# Minibinder designs against an Actinomycetes ABC transporter ATP-binding protein

Target, an ABC transporter ATP-binding protein from Actinomycetes (possibly one domain of it): AVDRALHAADAAPLAGRAWSSLSGGERQRVHVARALAQEPELLLLDEPTNHLDVSAQLALLAFVRDLGTTTVAALHDLNLAAAFCEHVVVLSGGHLAAAGHPREVLRPALLREVYGVDADVLEHPRTGRPVIAFHEPAPRTAPAPVPAGEA

Starting binder: GPDMLAFRNLPDDAEAQRNFAIDYNADLRDARGSGDFDRQVEAYERFLERARDRAEAELPRVDPETRRQLERLRRKLQQVIDALREYRRRRAQ

Computed backbone of the complex, before any changes:
């Protein structure tokens, strides 16, 4: 279990190193690996994909899925939540804004109202899961050009 | 800013959890006021109370940096618990 957990959290090279020698990102990966290795009834993860590249993020989430342990994660990446999670609970201003499956929660109106972003929500062609396509924010207004011939 | 908790491999009440899915683009008054959603909110609340208690139990067993991270998660869990309790109080009125 420990070896699988270290690999899933991209922390195998960190085994055996002194804690004080690890960067904040390395320490985060060790925290996730230790949580996974305990094989708990309930897995609690705080931003577990921070400091991981994309392939490591996907591998970690797949490992959690396959472990089968009930998991609660604080997660800021909307597309990772959409791709891998069964339920989300979203707060805005300290109040319940939405709860349920990401397909039903992470829709354009909520994204605009709660996250302040403009997006389309697409269906992944292979999995059917939501994919959030963010729109580039509108350019800030440039000063109007001075018309030719003004005094 | 907004906070999100995400869940995977939820316990045996999966049918009720699925039935509580909220279509945010639908009339929220109808969705939020349903008995199925109220049961789902109660299930999330009880589950998250257990999660918070587990986090609290781990605090003395970890190094100081891990403790700070776990305290942040515990605070996020408590914020969500409080929001779910507030929703239920308003429904009882």
């Amino acid at each position: 279990a420990v070896d699988r957990a270290l690999h899933a959290a991209d922390a195998a090279p960190l085994a055996g190193r002194a804690w004080s020698s690890l960067s904040g990102g390395e320490r985060q990966r060790v925290h996730v690996a230790r949580a996974l290795a305990q094989e708990p009834e309930l897995l609690l993860l705080d931003e577990p994909t921070n400091h991981l590249d994309v392939s490591a993020q996907l591998a970690l989430l797949a490992f959690v899925r396959d472990l089968g342990t009930t998991t609660v994660a604080a997660l800021h990446d909307l597309n990772l939540a959409a791709a891998f999670c069964e339920h989300v609970v979203v707060l805005s201003g300290g109040h319940l804004a939405a709860a349920g499956h990401p397909r039903e929660v992470l829709r354009p109106a909520l994204l605009r109202e709660v996250y302040g972003v403009d997006a389309d929500v697409l269906e992944h062609p292979r999995t059917g899961r939501p994919v959030i396509a963010f729109h580039e924010p509108a350019p800030r207004t440039a000063p109007a050009p001075v018309p030719a011939g003004e005094a | 800013g907004p906070d999100m908790l995400a869940f995977r491999n939820l316990p045996d009440d999966a049918e009720a959890q699925r039935n509580f899915a909220i279509d945010y683009n639908a009339d929220l008054r109808d969705a939020r006021g349903s008995g199925d959603f109220d049961r789902q909110v109660e299930a999330y609340e009880r589950f998250l109370e257990r999660a918070r208690d587990r986090a609290e139990a781990e605090l003395p067993r970890v190094d100081p940096e891990t403790r700070r991270q776990l305290e942040r998660l515990r605070r996020k869990l408590q914020q969500v618990i409080d929001a779910l309790r507030e929703y239920r109080r308003r429904r009882a009125q």

Nothing was measured in the lab: both the structures and the effect of each change were computer predictions.

1. D3Q and Y24P ranked higher than the starting design. In the binder's strand, Q3 kept the backbone hydrogen bond that D3 had made with target L91. In the first helix, Y24 had lain against target A97, A109, L110 and E113, hydrogen bonding to E113, whereas P24 sat against L96 and A97. Binder K76 also gained a contact with target A74. A compact nonpolar ring may have suited the L96 patch, but its effect could not be separated from the loss of charge at position 3. Both changes were carried forward.

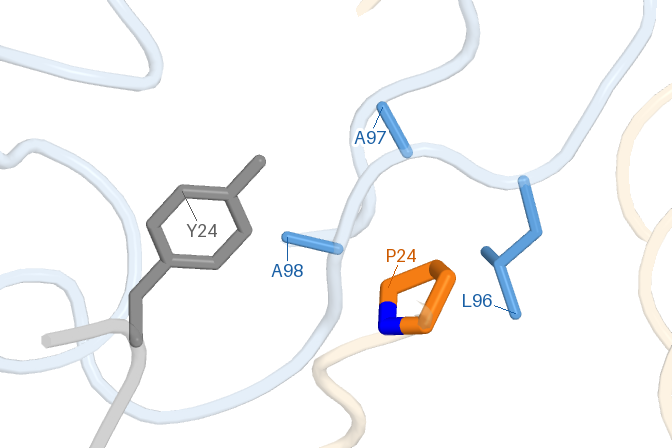
Y24P near target L96, A97 and A98, with the old binder laid onto the new pose, the old side chain in gray, the new one in orange and target residues in blue. Only one of the repeated predictions is pictured each time, with dashes for its possible hydrogen bonds; the description keeps to bonds found in a majority of the models.

2. With Q3H and T66I, the design ranked about level with the best design so far, and neither change was kept. H3 held the same bond to target L91, which used only backbone atoms. In the third helix, I66 replaced the threonine's hydrogen bond to target H31 with simple packing, suggesting that the hydroxyl was dispensable.

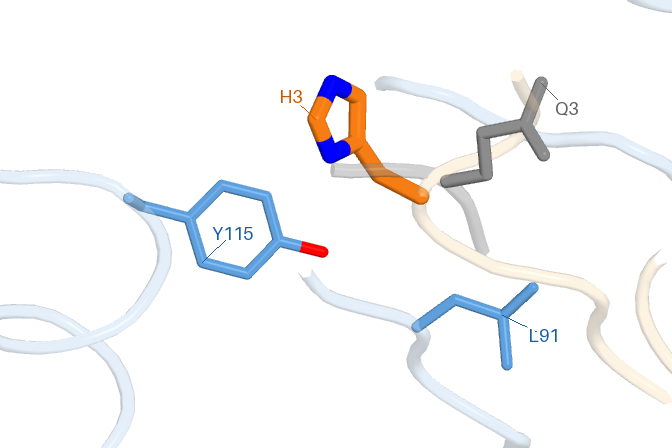
Q3H beside target L91 and Y115.

3. L5H and F47N ranked far lower and were dropped. In the strand, L5 had touched target A74 and paired its backbone with V89, while F47 in the second helix had covered target L42, T70 and V72. The altered binder could not be placed reliably, so its contacts were unknown. Polar side chains probably suited this largely nonpolar surface poorly, though either change could have been responsible.

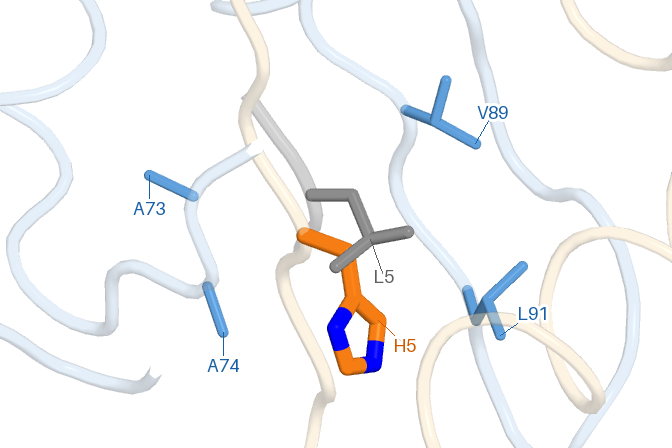
L5H with target A73, A74, V89 and L91.

4. P2R and Q3N left the ranking essentially unchanged and were not adopted. Just ahead of the strand, P2 had rested on target V114 and Y115, and R2 reached only V114. N3 preserved the backbone bond to target L91 and also leaned against that residue. This end of the binder appeared to accept quite different side chains.

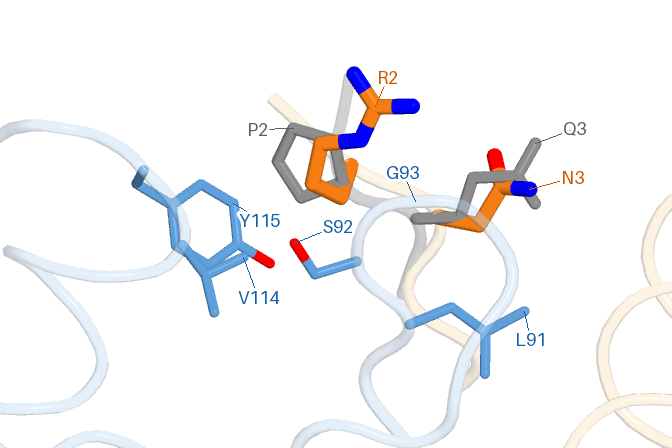
P2R and Q3N near target L91, V114 and Y115.

5. The design carrying M4P and E65A ranked far lower and was discarded. M4 had nestled among target L75, L78, A81, V88 and V90, with a backbone hydrogen bond to L75. P4 only grazed V89, the binder shifted, and Q3 lost its bond to target L91. In the third helix, A65 gave up the glutamate's contacts with target W19 and H31. Proline lacks a backbone NH and fits poorly in a paired strand, which made it a likely cause, although E65A may have contributed.

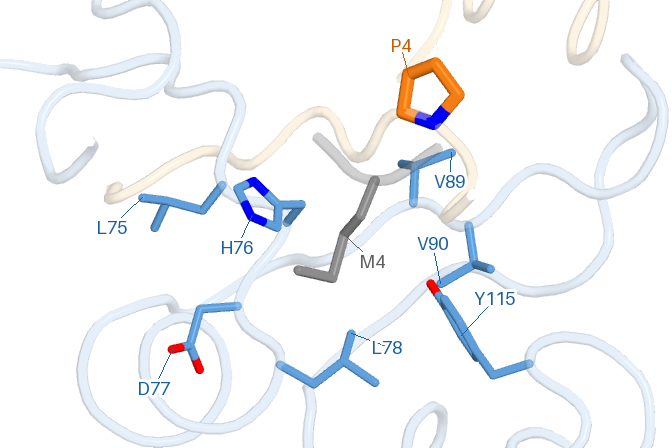
M4P with target L75, L78, V89 and V90.

6. T66E and K76R, both in the third helix, ranked about the same as the best design so far and were not kept. E66 lay against target H31 without the former hydrogen bond. K76 had formed salt bridges with target D46 and E47, and R76 retained the one to E47 along with the contact to A74. Keeping a positive charge beside this acidic pair may have been enough.

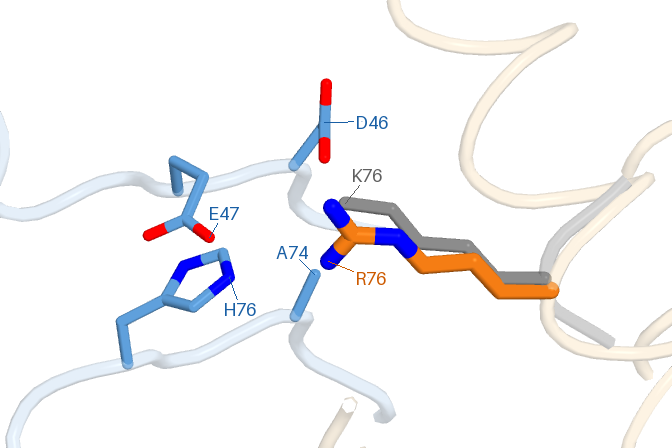
K76R beside target D46, E47, A74 and H76.

7. After F7Y and R18P, the design ranked lower, and both changes were rejected. In the strand, Y7 kept the backbone bonds to target E86 and H87 and the packing against V72 and H87, but lost V89. Loop residue R18 had only brushed target H101, and P18 made no lasting contact. Nearby, binder I22 lost its contact with target L96 and its backbone bond to A99. The added hydroxyl may have fitted badly between the valines, or the proline may have distorted the loop.

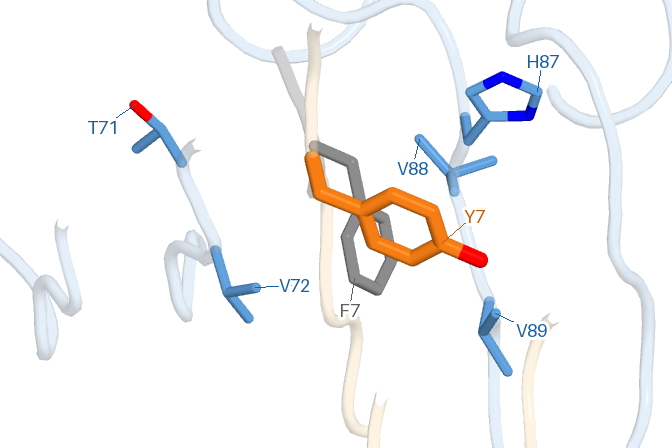
F7Y among target V72, H87 and V89.

8. I22F and E86I ranked lower and were set aside. The larger F22 spread from its loop across target L96, A97, A98 and A99, keeping the backbone bond to A99. In the third helix, binder E86 had hydrogen bonded to target H95, but I86 found no stable partner. Binder F47 also lost target L42, and binder Q69 lost its hydrogen bond to target Q28. These losses may have outweighed any benefit of the wider packing, though neither change was tested alone.

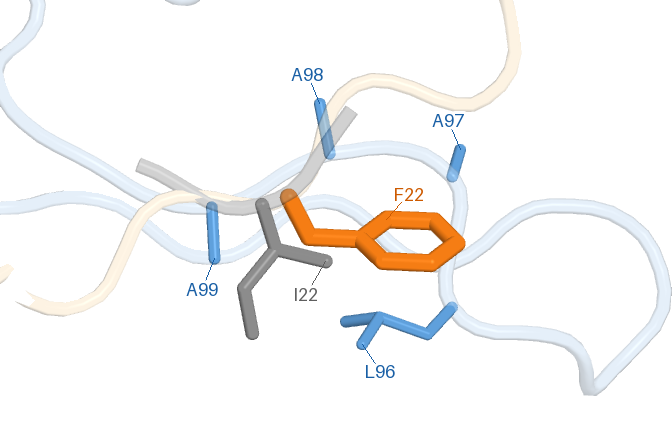
I22F along target L96, A97, A98 and A99.

9. Combining Y44L and F47K in the second helix gave a design that ranked far lower and was dropped. Y44 had hydrogen bonded to target H87 and lain against H87 and V89, while F47 had covered L42, T70 and V72. No dependable arrangement of the new complex emerged. As in design 3, a polar replacement for F47 accompanied a steep fall, plausibly because that patch needed nonpolar cover.

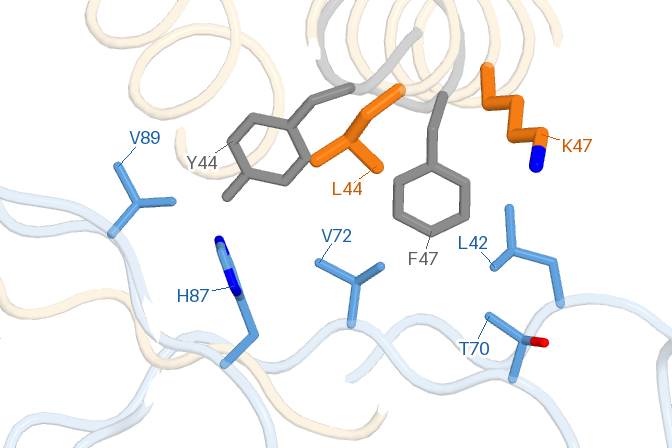
Y44L and F47K, laid onto the earlier design's pose, with target L42, T70, V72, H87 and V89.

10. Y44K and R50I ranked far lower, and neither was retained. K44 still touched target H87 but lost the hydrogen bond to it and the contact with V89. Farther along the second helix, R50 had only skimmed target L42, and I50 had no consistent contact. Binder I22 also came away from target L96 and A99. A charge beside the nonpolar V89 was a plausible cause, although an effect of R50I could not be excluded.

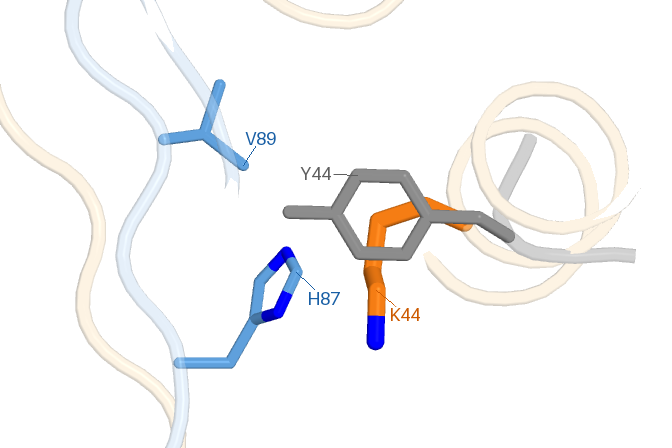
Y44K next to target H87 and V89.

11. With F7T and R50L, the design ranked lower and was not kept. T7 maintained the backbone bonds to target E86 and H87, but its short side chain reached only V72, leaving H87 and V89. L50 lost the arginine's faint contact with target L42, and binder I22 parted from target A99. Together with design 7, this suggested that position 7 depended on side-chain fit as well as backbone pairing.

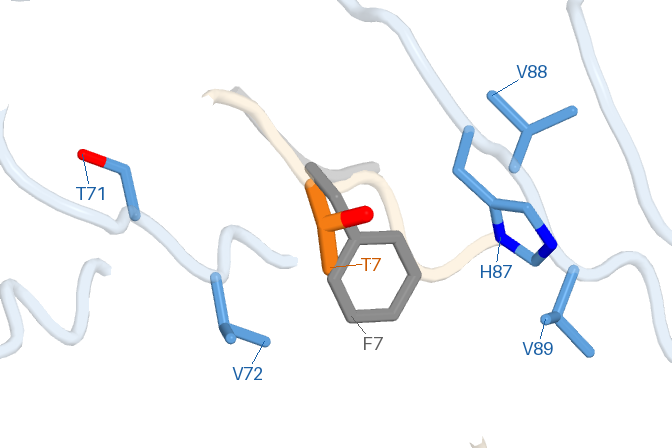
F7T with target V72, H87 and V89.

12. Y44L and T66E ranked on a par with the best design so far, which stayed in place. L44 made only glancing contact with target H87 and V89, while E66 rested on target H31 and formed a salt bridge with R34. Unless that bridge masked a loss, position 44 could do without its hydrogen bond when the replacement was nonpolar. This pointed to F47K, alone or in combination with Y44L, as the trouble in design 9.

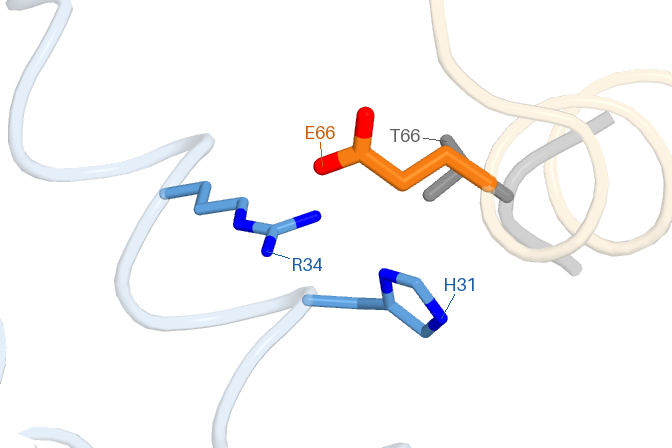
T66E beside target H31 and R34.

13. L10P and T66E made no appreciable difference to the ranking and were left behind. In the loop after the strand, L10 had touched target H87 and hydrogen bonded through its backbone to target E86. P10, lacking the backbone NH, simply lay against that glutamate. E66 again touched target H31, this time without the salt bridge. The lost hydrogen bonds appeared to matter little.

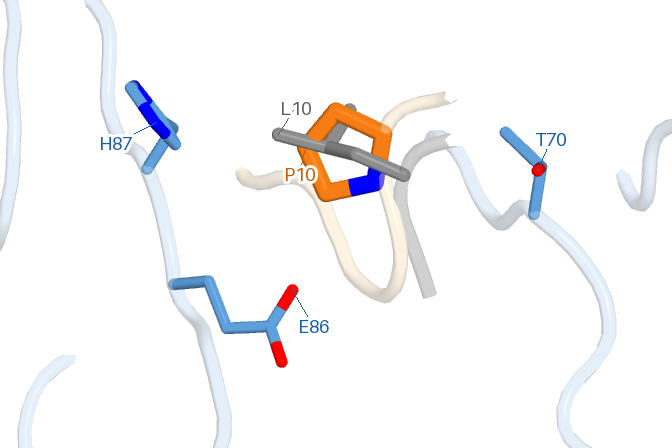
L10P near target T70, E86 and H87.

14. The design with M4I and P11D ranked about the same and was not adopted. I4 kept the backbone bond to target L75 and packed against L75, V88 and V90, though it fell short of L78 and A81. In the loop, D11 lost the proline's contact with target T70. The contrast with design 5 suggested that a shorter hydrophobic side chain could serve at position 4 if the strand stayed paired.

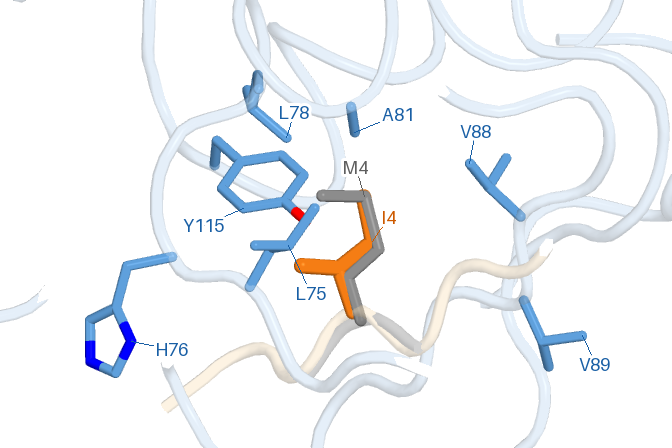
M4I among target L75, L78, A81 and V88.

15. F7Y and N9E ranked far lower and were discarded. Just past the strand, N9 had fitted against target G68 and T69 within a web of hydrogen bonds involving target T69, T70 and E86. E9 scarcely reached T70, and Y7 again lost target V89. The binder shifted, and M4 lost its backbone bond to target L75. The fall was steeper than with F7Y in design 7, which implicated N9E, perhaps because a longer, negative side chain could not replace asparagine near the target's acidic E86.

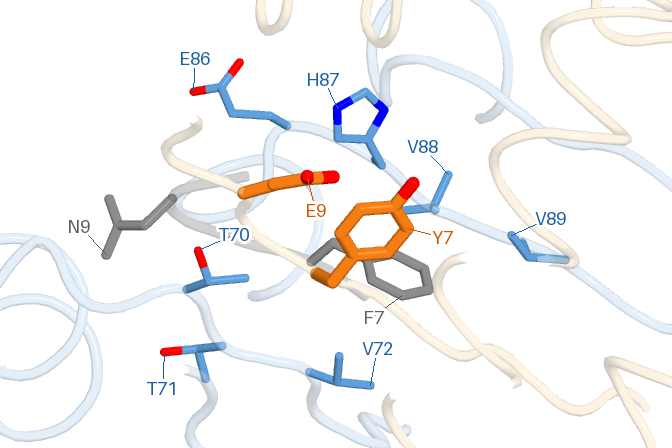
F7Y and N9E with target T70, V72, E86, H87 and V89.

16. I22Q and N25S ranked higher, and both were carried forward. I22 had touched target L96 and A99 and made a backbone bond to A99, while N25 in the first helix had only grazed target E113. Neither new residue held a steady contact. Instead, binder F37 settled against target L96 and A99, and binder Y44 reached A99. The second helix may have covered this nonpolar patch better than the loop had, but design 4 gained similar A99 contacts without ranking higher, so the contacts did not fully explain the result.

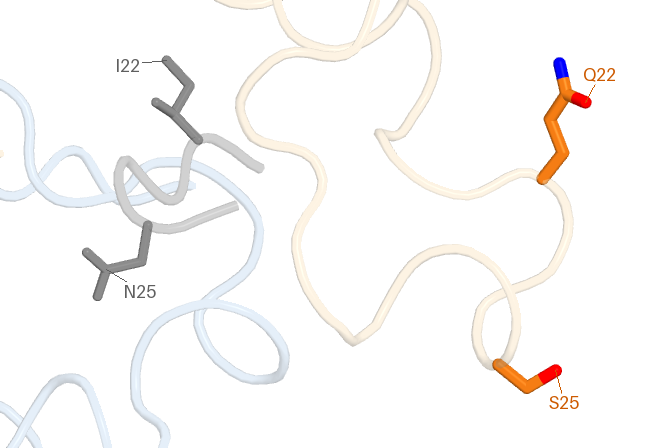
I22Q and N25S, with the old binder laid onto the new pose and no target residue close enough to be drawn.

17. Q3F and V80A ranked about level with the new best design so far and were not kept. F3 retained the backbone bond to target L91 and added packing against it. In the third helix, V80 had touched target V89 and L91, and the smaller A80 reached only L91. Binder L70 and A83 picked up contacts with target L44 and L96, respectively. Either both changes were tolerated or their effects offset each other.

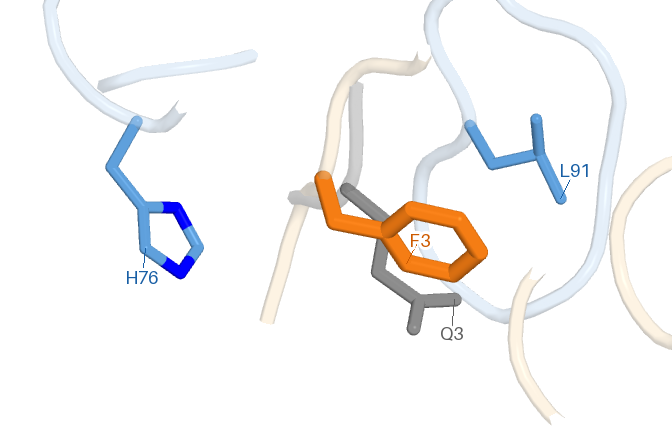
Q3F beside target H76 and L91.

Design 16 was the best overall. It carried D3Q, I22Q, Y24P and N25S, ranked far higher than the starting design and had a confidently predicted interface.

Final binder: GPQMLAFRNLPDDAEAQRNFAQDPSADLRDARGSGDFDRQVEAYERFLERARDRAEAELPRVDPETRRQLERLRRKLQQVIDALREYRRRRAQ

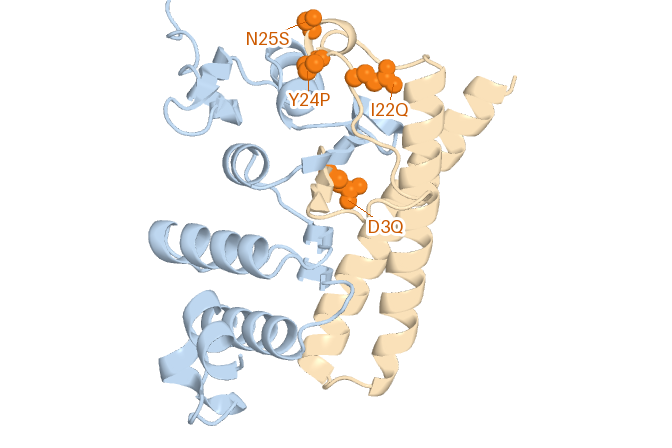
The whole final complex, with the target in pale blue, the binder in pale orange and the side chains that differ from the start as orange spheres.

The predictions favored a binder whose strand, residues 3 to 8, paired its backbone with target T71, A73 and L75 on one side and E86, H87, V89 and L91 on the other. Along it, they favored a hydrophobic methionine or isoleucine at position 4, leucine at 5 and phenylalanine at 7, followed by asparagine at 9 to hydrogen bond with the target loop around T69. In the second helix, they favored F47 over target L42 and V72, and tyrosine or leucine at 44. The third helix supplied a positive side chain at 76 beside target D46 and E47, along with contacts from binder E65 to target W19 and H31 and from binder E86 to target H95. Near target L96 and A99, the best arrangement had F37 covering the patch and polar Q22 and S25 free of it.

Binder positions 2, 3, 10 and 66 tolerated substitution. The lower-ranked designs suggested avoiding proline within the strand, polar or charged residues at 5 and 47, lysine at 44, glutamate at 9, tyrosine or threonine at 7, and the pairing of I22F with E86I. Because every change was made alongside another, these preferences remained inferences about what the predictions favored.